Shaping a nanobody interface against the sulfurtransferase TusA

How do you cover a patch of hydrophobic side chains when charges of both signs lie right beside it? That is the problem posed by this largely helical site on the sulfurtransferase TusA. Every structure and binding effect we will consider is computed, not measured.

Here is the target: MTENENIKPKLLVDCVGLYCPIPIFNTATEMEKLMPGEVLEMVTGDPAAVQDIPRWAKRAGHKLIKLFKEGEQFHFLIQKG

And here is the starting nanobody: DVQLVESGGGLVQPGGSLRLSCAASGFISSINHMSWFRQAPGKEREFIGAIQVADGFTYYADSEKGRFTISRDNSKNTLYLQMNSLRPEDTAVYYCAAFVPLSSSPHGWIAYWGQGTLVTVSS

Computed backbone of the complex, before any changes:
């Protein structure tokens, strides 16, 4: 039953066409709007984000739930800690 | 307007350490993030790391691999970069940047840049 559960992000942060460090800044800013346990999705084409966002999330006390690529864009699902 | 002045660059031997400073002045109450970047000859400007002014949270790009530490003195409005275990590939002009949110755009930023300070790592 729980293995098919989809995580529904509360907020989408659109960082398509933006590059380091702007996706990190925007993700951090929008995360302030969430309560602990809620999920943010961020989307960007910047390959540096693949390494940078998980590192930022860990240091900020958040949890990277899922990272996947769809087309040319990377999608990050991050749960507020 | 925000003005940034970097200092502390110079010649250092491999394995050495150096501390860079960036003094901020002008309309500094609007600054949300401060960052260090560097640009080696013939290369693109590279993000090193940032500090969030409100709470002092620091964050680093993967490329520095734990050798650099960012800190800020709120009373002096000065950003620092402590660089340890320096290598010849760290030779670059180091830039301080300050980021101010655009009031007219939910995800827009105005960036202010310093003139840079040269760090040369060479035996």
């Amino acid at each position: 039953m729980t293995e098919n559960e989809n995580i529904k992000p509360k907020l989408l942060v659109d960082c398509v066409g933006l590059y380091c460090p702007i996706p990190i800044f925007n993700t951090a800013t929008e995360m302030e709007k969430l309560m602990p346990g809620e999920v943010l999705e961020m989307v960007t084409g910047d390959p540096a984000a693949v390494q940078d966002i998980p590192r930022w999330a860990k240091r900020a006390g958040h949890k990277l739930i899922k990272l996947f690529k769809e087309g040319e864009q990377f999608h990050f699902l991050i749960q507020k800690g | 307007d925000v003005q940034l002045v970097e200092s502390g660059g110079g010649l250092v031997q491999p394995g050495g350490s150096l501390r860079l400073s960036c003094a901020a002045s002008g309309f500094i109450s609007s600054i949300n993030h401060m960052s260090w970047f560097r640009q080696a000859p013939g290369k693109e400007r590279e993000f090193i790391g940032a500090i969030q002014v409100a709470d002092g949270f620091t964050y680093y790009a993967d490329s520095e691999k734990g050798r650099f530490t960012i800190s800020r003195d709120n009373s002096k409005n000065t950003l620092y970069l402590q660089m340890n275990s320096l290598r010849p590939e760290d030779t670059a002009v180091y830039y301080c940047a300050a980021f101010v949110p655009l009031s007219s755009s939910p995800h827009g930023w105005i960036a202010y840049w310093g003139q840079g300070t040269l760090v040369t790592v060479s035996s």

Numbering runs sequentially along each chain, with no antibody scheme. At the start, the binder's framework residues Phe37 and Phe47 rest on target Pro21, while all three CDR loops gather around target Phe25. CDR2 also reaches the target helix carrying Asp52, Arg55, Trp56 and Arg59. Each mutant is made from the best design so far and compared with it.

We begin in CDR1 with p.His33Phe, where the histidine lies against target Phe25. This mutant is predicted to bind more strongly than the starting design. The phenylalanine keeps the same partner, and elsewhere the backbone of binder Tyr60 gains a hydrogen bond to target Arg55. A nonpolar ring probably suits the aromatic neighbor better than a polar imidazole. We carry this mutation forward.

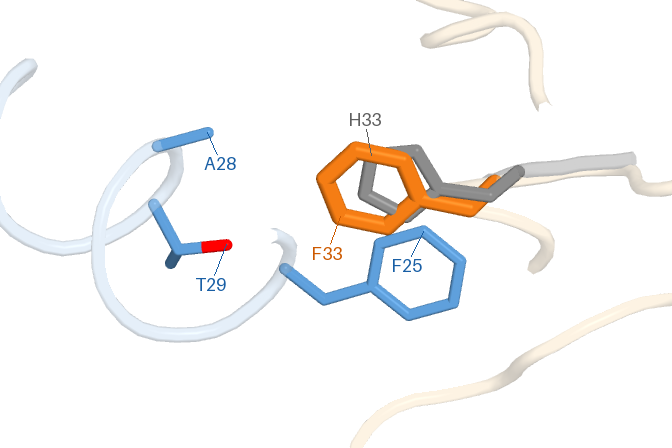
Here is p.His33Phe, with the old side chain gray, the new one orange, and target Phe25, Ala28 and Thr29 blue. Throughout, dashed lines are the polar contacts of just the one model drawn; the discussion ignores those that don't recur across predictions.

At the same position, p.Phe33Val exchanges the ring touching target Phe25 for a short, branched side chain. Placed in the best design so far, it shifts predicted binding very unfavorably. The mutant has no reliable modelled pose, so we cannot read its contacts. Valine may simply be too short to fill the space.

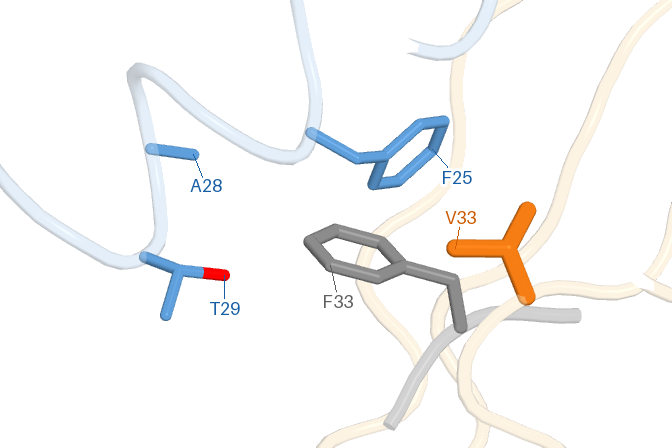
The p.Phe33Val site is shown with target Phe25, Ala28 and Thr29.

In CDR2, p.Gln52Asp replaces a glutamine that hydrogen bonds to target Glu32. The binder bearing it is expected to stick far worse than the best design so far. Again, its placement on the target is uncertain. A reasonable inference is that a carboxylate here is repelled by the target's glutamate.

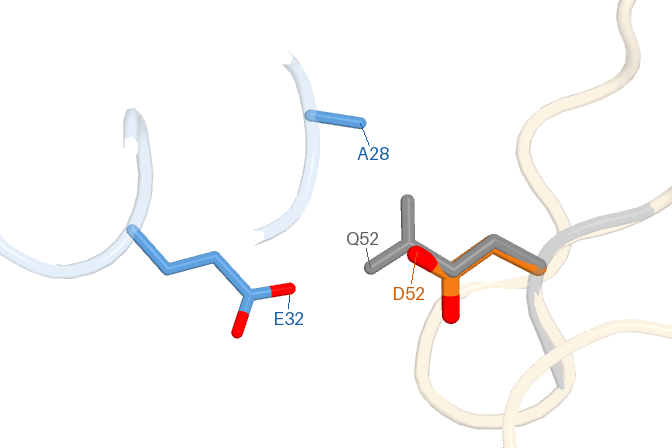
The p.Gln52Asp mutant is laid onto the earlier design's pose, beside target Ala28 and Glu32.

Now take p.Pro101Arg in CDR3, where the proline makes no lasting contact with the target. The predicted effect: strongly favorable. The arginine lies against target Thr29 and forms a salt bridge with target Glu30. Nearby contacts shift too, with binder Pro106 meeting target Asp14 and Asn26, and binder His107 moving to target Leu18, while the bond from binder Tyr60 disappears. Both the charge pair and the resettled loop may contribute. We keep the arginine.

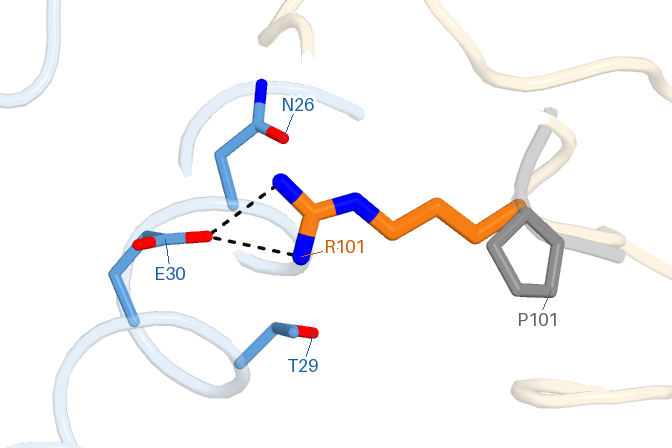
This view shows p.Pro101Arg with target Asn26, Thr29 and Glu30.

Further along CDR3, p.His107Phe changes the histidine that now touches target Leu18. This mutant is computed to bind more weakly than the best design so far. Phenylalanine touches the same leucine, so the contacts do not explain the loss. Perhaps the position needs the small size or polarity of an imidazole.

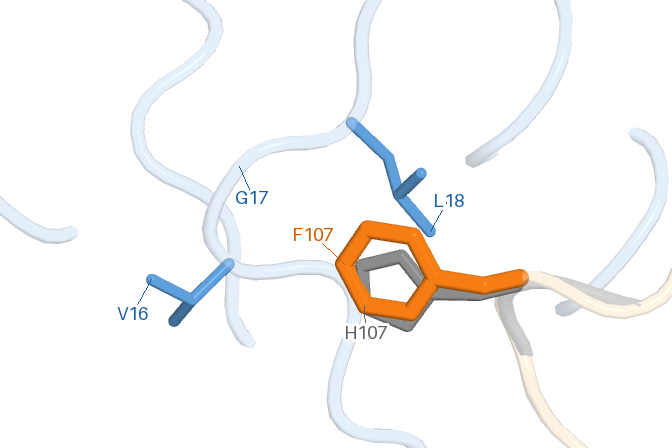
Target Val16, Gly17 and Leu18 appear beside p.His107Phe.

Back in CDR2, p.Thr58Tyr alters a threonine that hydrogen bonds to target Arg59 through both backbone and side chain. In the best design so far, it produces a large unfavorable shift in modelled binding. The tyrosine finds no stable partner, and neighboring binder Phe57 loses its hold on target Arg59 and Ala60. The bulky ring probably unseats this stretch of the loop.

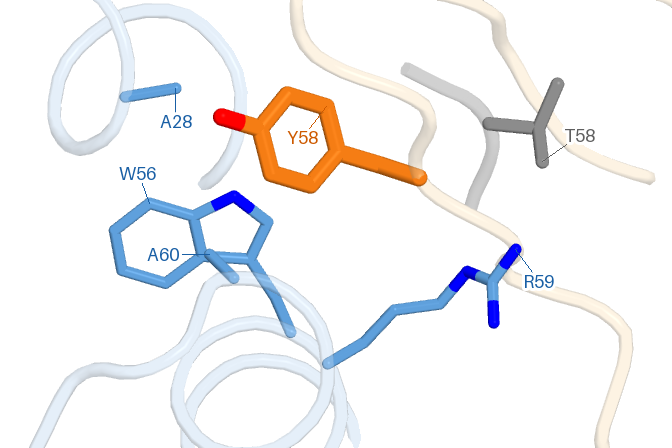
Here p.Thr58Tyr is drawn with target Ala28, Trp56, Arg59 and Ala60.

Also in CDR2, p.Ala54Lys replaces an alanine with no consistent target contact. The binder carrying it is predicted to stick better than the best design so far. The lysine reaches target Glu32, lying along it and forming a salt bridge. Its length and positive charge seem to engage an acid that alanine cannot reach. The lysine stays, joining binder Phe33 and Arg101.

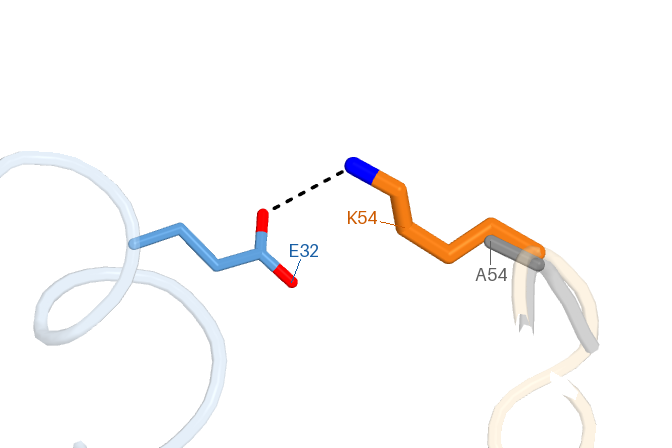
The p.Ala54Lys site is shown with target Glu32.

With p.Phe33Met, we swap the CDR1 ring resting on target Phe25 for a flexible hydrophobic chain. The computed verdict: unfavorable. Methionine still touches that target ring, but binder Gln52 loses its hydrogen bond to target Glu32. Hydrophobicity alone appears insufficient, and a flat, rigid ring may seat the surrounding loops better.

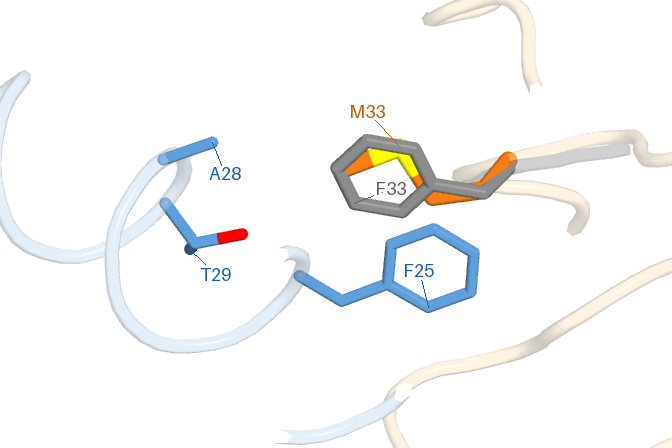
This view shows p.Phe33Met with target Phe25, Ala28 and Thr29.

In CDR3, p.Phe99Trp enlarges a ring that contacts target Pro21, Ile22 and Phe25. This mutant is predicted to bind about as strongly as the best design so far. Tryptophan covers the same residues, suggesting that either aromatic serves this hydrophobic patch and the extra area adds little. We stay with phenylalanine.

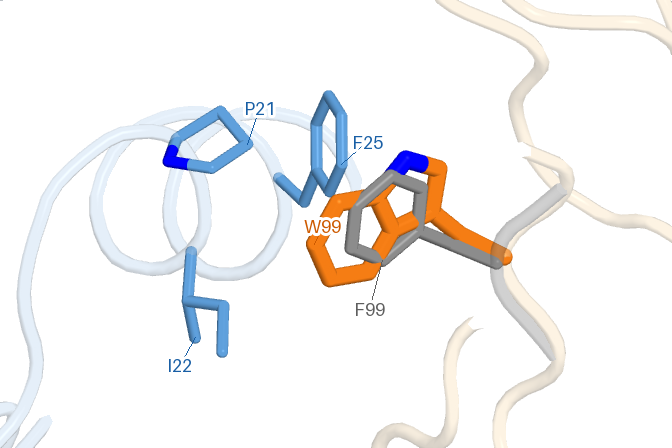
Target Pro21, Ile22 and Phe25 appear beside p.Phe99Trp.

Consider p.His107Trp. At this stage, the CDR3 histidine touches target Leu18 and also hydrogen bonds to the backbone of target Val16. Introduced into the best design so far, the mutation shifts predicted binding unfavorably. Tryptophan leaves those partners for target Val13, Asp14, Asn26 and Glu30, while binder Phe57, Tyr59 and Arg101 each lose some packing. A busier side chain need not make a better interface. Taken with the phenylalanine mutant, this suggests that the compact, polar histidine fits better than larger rings.

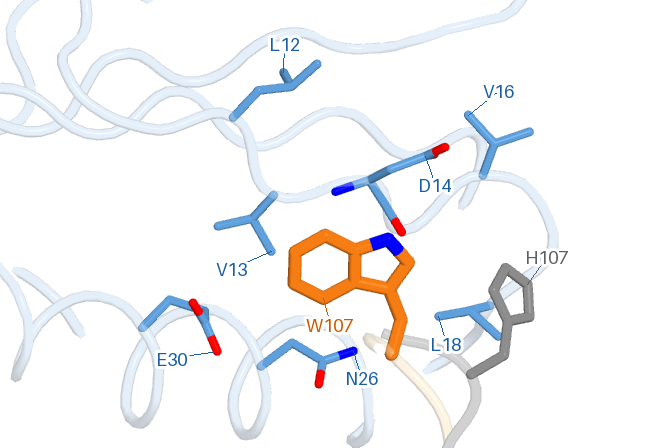
Here p.His107Trp is drawn with target residues including Val13, Asp14, Val16, Leu18, Asn26 and Glu30.

With p.Thr58Gln, we return to the CDR2 threonine bonded to target Arg59. This binder is expected to stick about as well as the best design so far. The backbone hydrogen bond survives, and the side-chain one goes. So the threonine hydroxyl looks dispensable, and the trouble with tyrosine was more likely its disturbance of the backbone and its neighbor. Threonine remains in place.

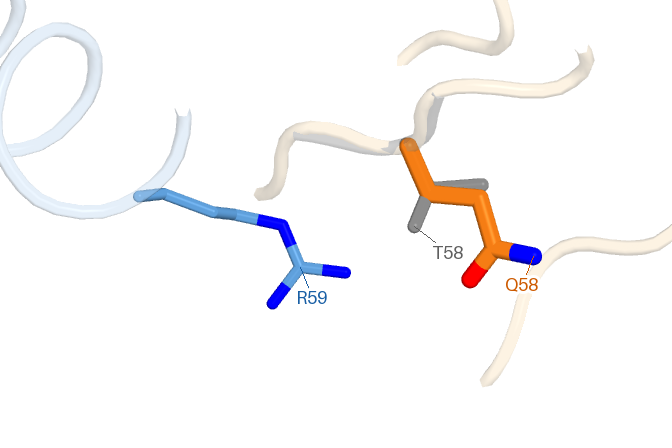
The p.Thr58Gln site is shown with target Arg59.

Next, p.Phe33Trp puts a larger aromatic where CDR1 meets target Phe25. The predicted effect on binding: unfavorable. Tryptophan keeps that contact and adds target Ala28, though binder Trp109 no longer lies snugly against target Asn26. The indole may crowd the site. Phenylalanine appears to offer the best balance of size, shape and hydrophobicity among the residues tried here.

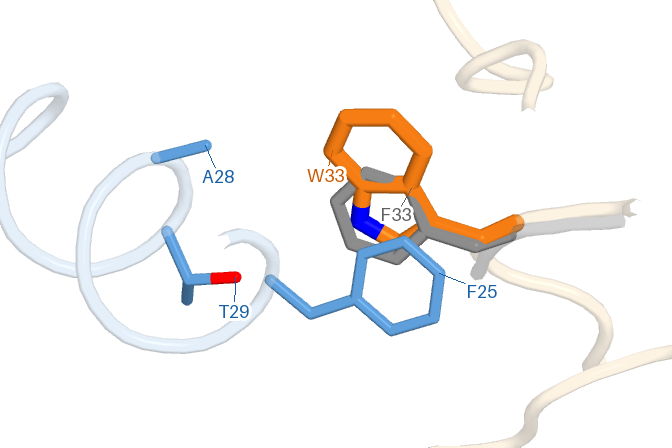
This view shows p.Phe33Trp with target Phe25, Ala28 and Thr29.

In CDR3, p.Pro106Lys replaces a proline that rests against target Asp14 and hydrogen bonds through its backbone to target Asn26. This mutant is modelled as binding more weakly than the best design so far. Lysine makes a salt bridge with target Asp14 and bonds to the backbone of target Val16. However, the bond to target Asn26 goes, and binder His107 leaves target Leu18. Proline's rigidity may be worth more here than a new charge pair.

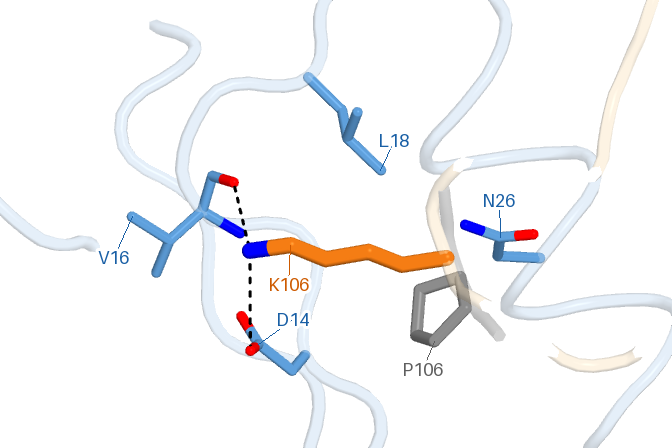
Target Asp14, Val16, Leu18 and Asn26 appear beside p.Pro106Lys.

Now for p.Trp109Asn. This CDR3 tryptophan spreads over target Ile22, Phe25 and Asn26, and hydrogen bonds to the last of these. Placed in the best design so far, the mutation shifts computed binding sharply for the worse. Asparagine still bonds to target Asn26, but all the packing at this position is lost. The broad nonpolar face of the indole is probably its main contribution.

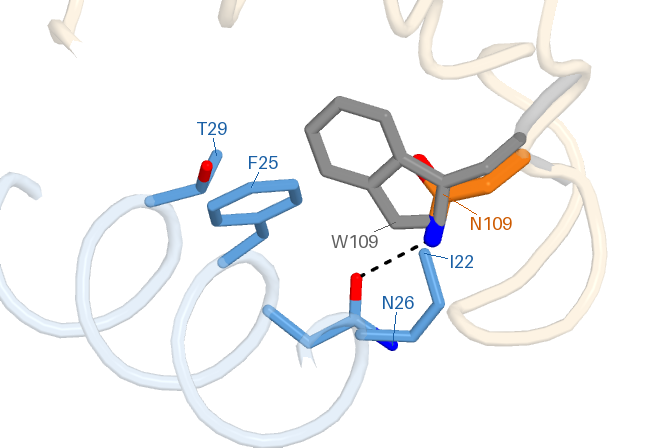
Here p.Trp109Asn is drawn with target Ile22, Phe25, Asn26 and Thr29.

With p.Trp109Ile, the same ring over target Ile22, Phe25 and Asn26 becomes an aliphatic side chain. The resulting binder is predicted to stick worse than the best design so far. Isoleucine touches only target Ile22, and its side chain cannot hydrogen bond. The loss is milder than with asparagine, consistent with partial hydrophobic cover being more useful than the hydrogen bond alone.

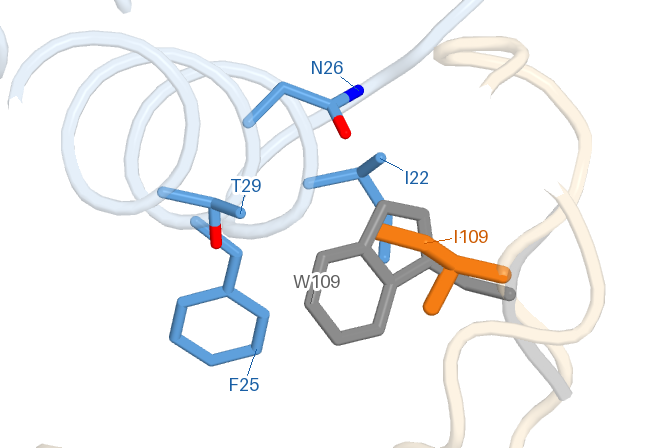
The p.Trp109Ile site is shown with target Ile22, Phe25, Asn26 and Thr29.

In CDR2, p.Gln52Arg puts a positive charge where glutamine hydrogen bonds to target Glu32. The computed effect: essentially none. Arginine turns the hydrogen bond into a salt bridge, but binder Lys54 already pairs with that glutamate, which may leave little to gain. The position seems to accept a neutral or positive donor, in contrast to aspartate. We retain glutamine.

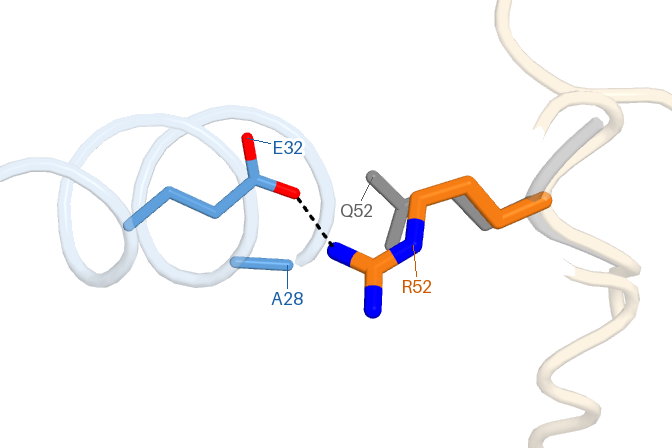
This view shows p.Gln52Arg with target Ala28 and Glu32.

Then we have p.Tyr59Glu. This CDR2 tyrosine sits among target Ile24, Asp52, Arg55 and Trp56, hydrogen bonding to both the backbone and side chain of that aspartate. In the best design so far, the mutation moves predicted binding in an unfavorable direction. Glutamate still touches target Ile24 and Trp56 and gains a salt bridge with target Arg59, but loses target Asp52 and Arg55. The charge pair apparently cannot replace the ring and its hydroxyl.

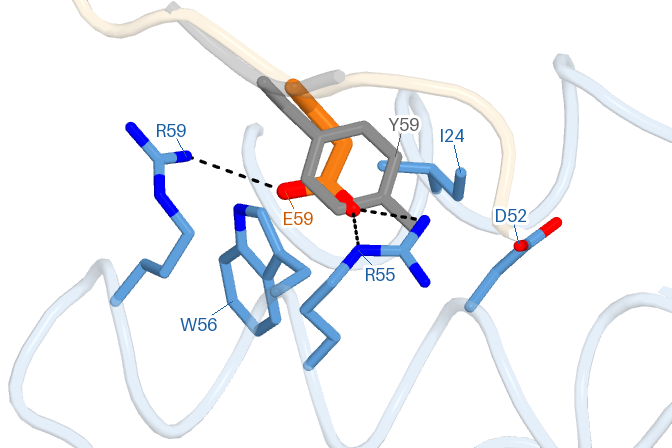
Target Ile24, Asp52, Arg55, Trp56 and Arg59 appear beside p.Tyr59Glu.

Elsewhere in CDR2, p.Val53Ile lengthens a valine that has no persistent contact with the target. This mutant is predicted to bind about as strongly as the best design so far. Isoleucine finds no partner either, which probably explains the indifference. Target Arg55 trades its salt bridge with binder Asp62 for a hydrogen bond to the backbone of binder Ala61. We keep valine.

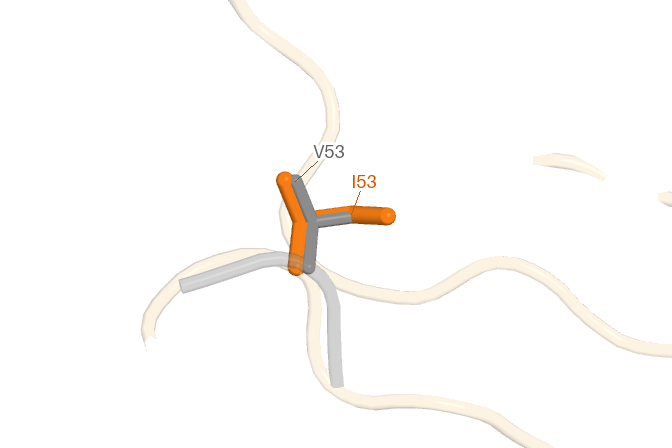
Here is p.Val53Ile, with no target residue close enough to be drawn.

The best design overall is therefore p.His33Phe + p.Ala54Lys + p.Pro101Arg. It is predicted to bind far more strongly than the start, and its interface is modelled with confidence.

Its sequence is: DVQLVESGGGLVQPGGSLRLSCAASGFISSINFMSWFRQAPGKEREFIGAIQVKDGFTYYADSEKGRFTISRDNSKNTLYLQMNSLRPEDTAVYYCAAFVRLSSSPHGWIAYWGQGTLVTVSS

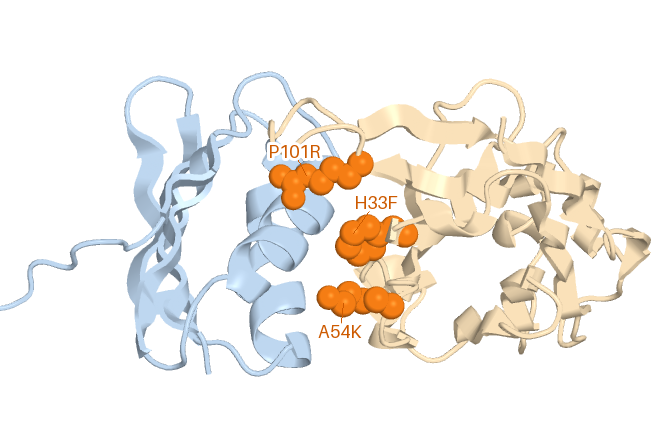
The whole final complex is shown with the target pale blue, the binder pale orange, and the side chains that differ from the start as orange spheres.

So what does TusA want from a binder? The predictions favor an aromatic center over target Pro21, Ile22 and Phe25. On the binder, that means phenylalanine at 33, tryptophan at 109, and either ring at 99. Against the neighboring helix, they favor binder Tyr59 bonded to target Asp52, with binder Phe57 seated and the backbone at binder position 58 holding target Arg59.

Around that center, the predictions favor long, positive side chains facing the target's glutamates: binder Arg101 for target Glu30 and binder Lys54 for target Glu32, supported by a hydrogen bond donor at binder position 52. They also prefer binder Pro106 and His107 against the target's stretch from Asp14 to Leu18.

On the binder, they advise against acids at 52 or 59, tyrosine at 58, larger rings at 33 or 107, and non-aromatic replacements at 33 or 109. Notice, too, where salt bridges help in these models. They pay at positions that previously had no target partner, and bring no gain where they replace an existing contact.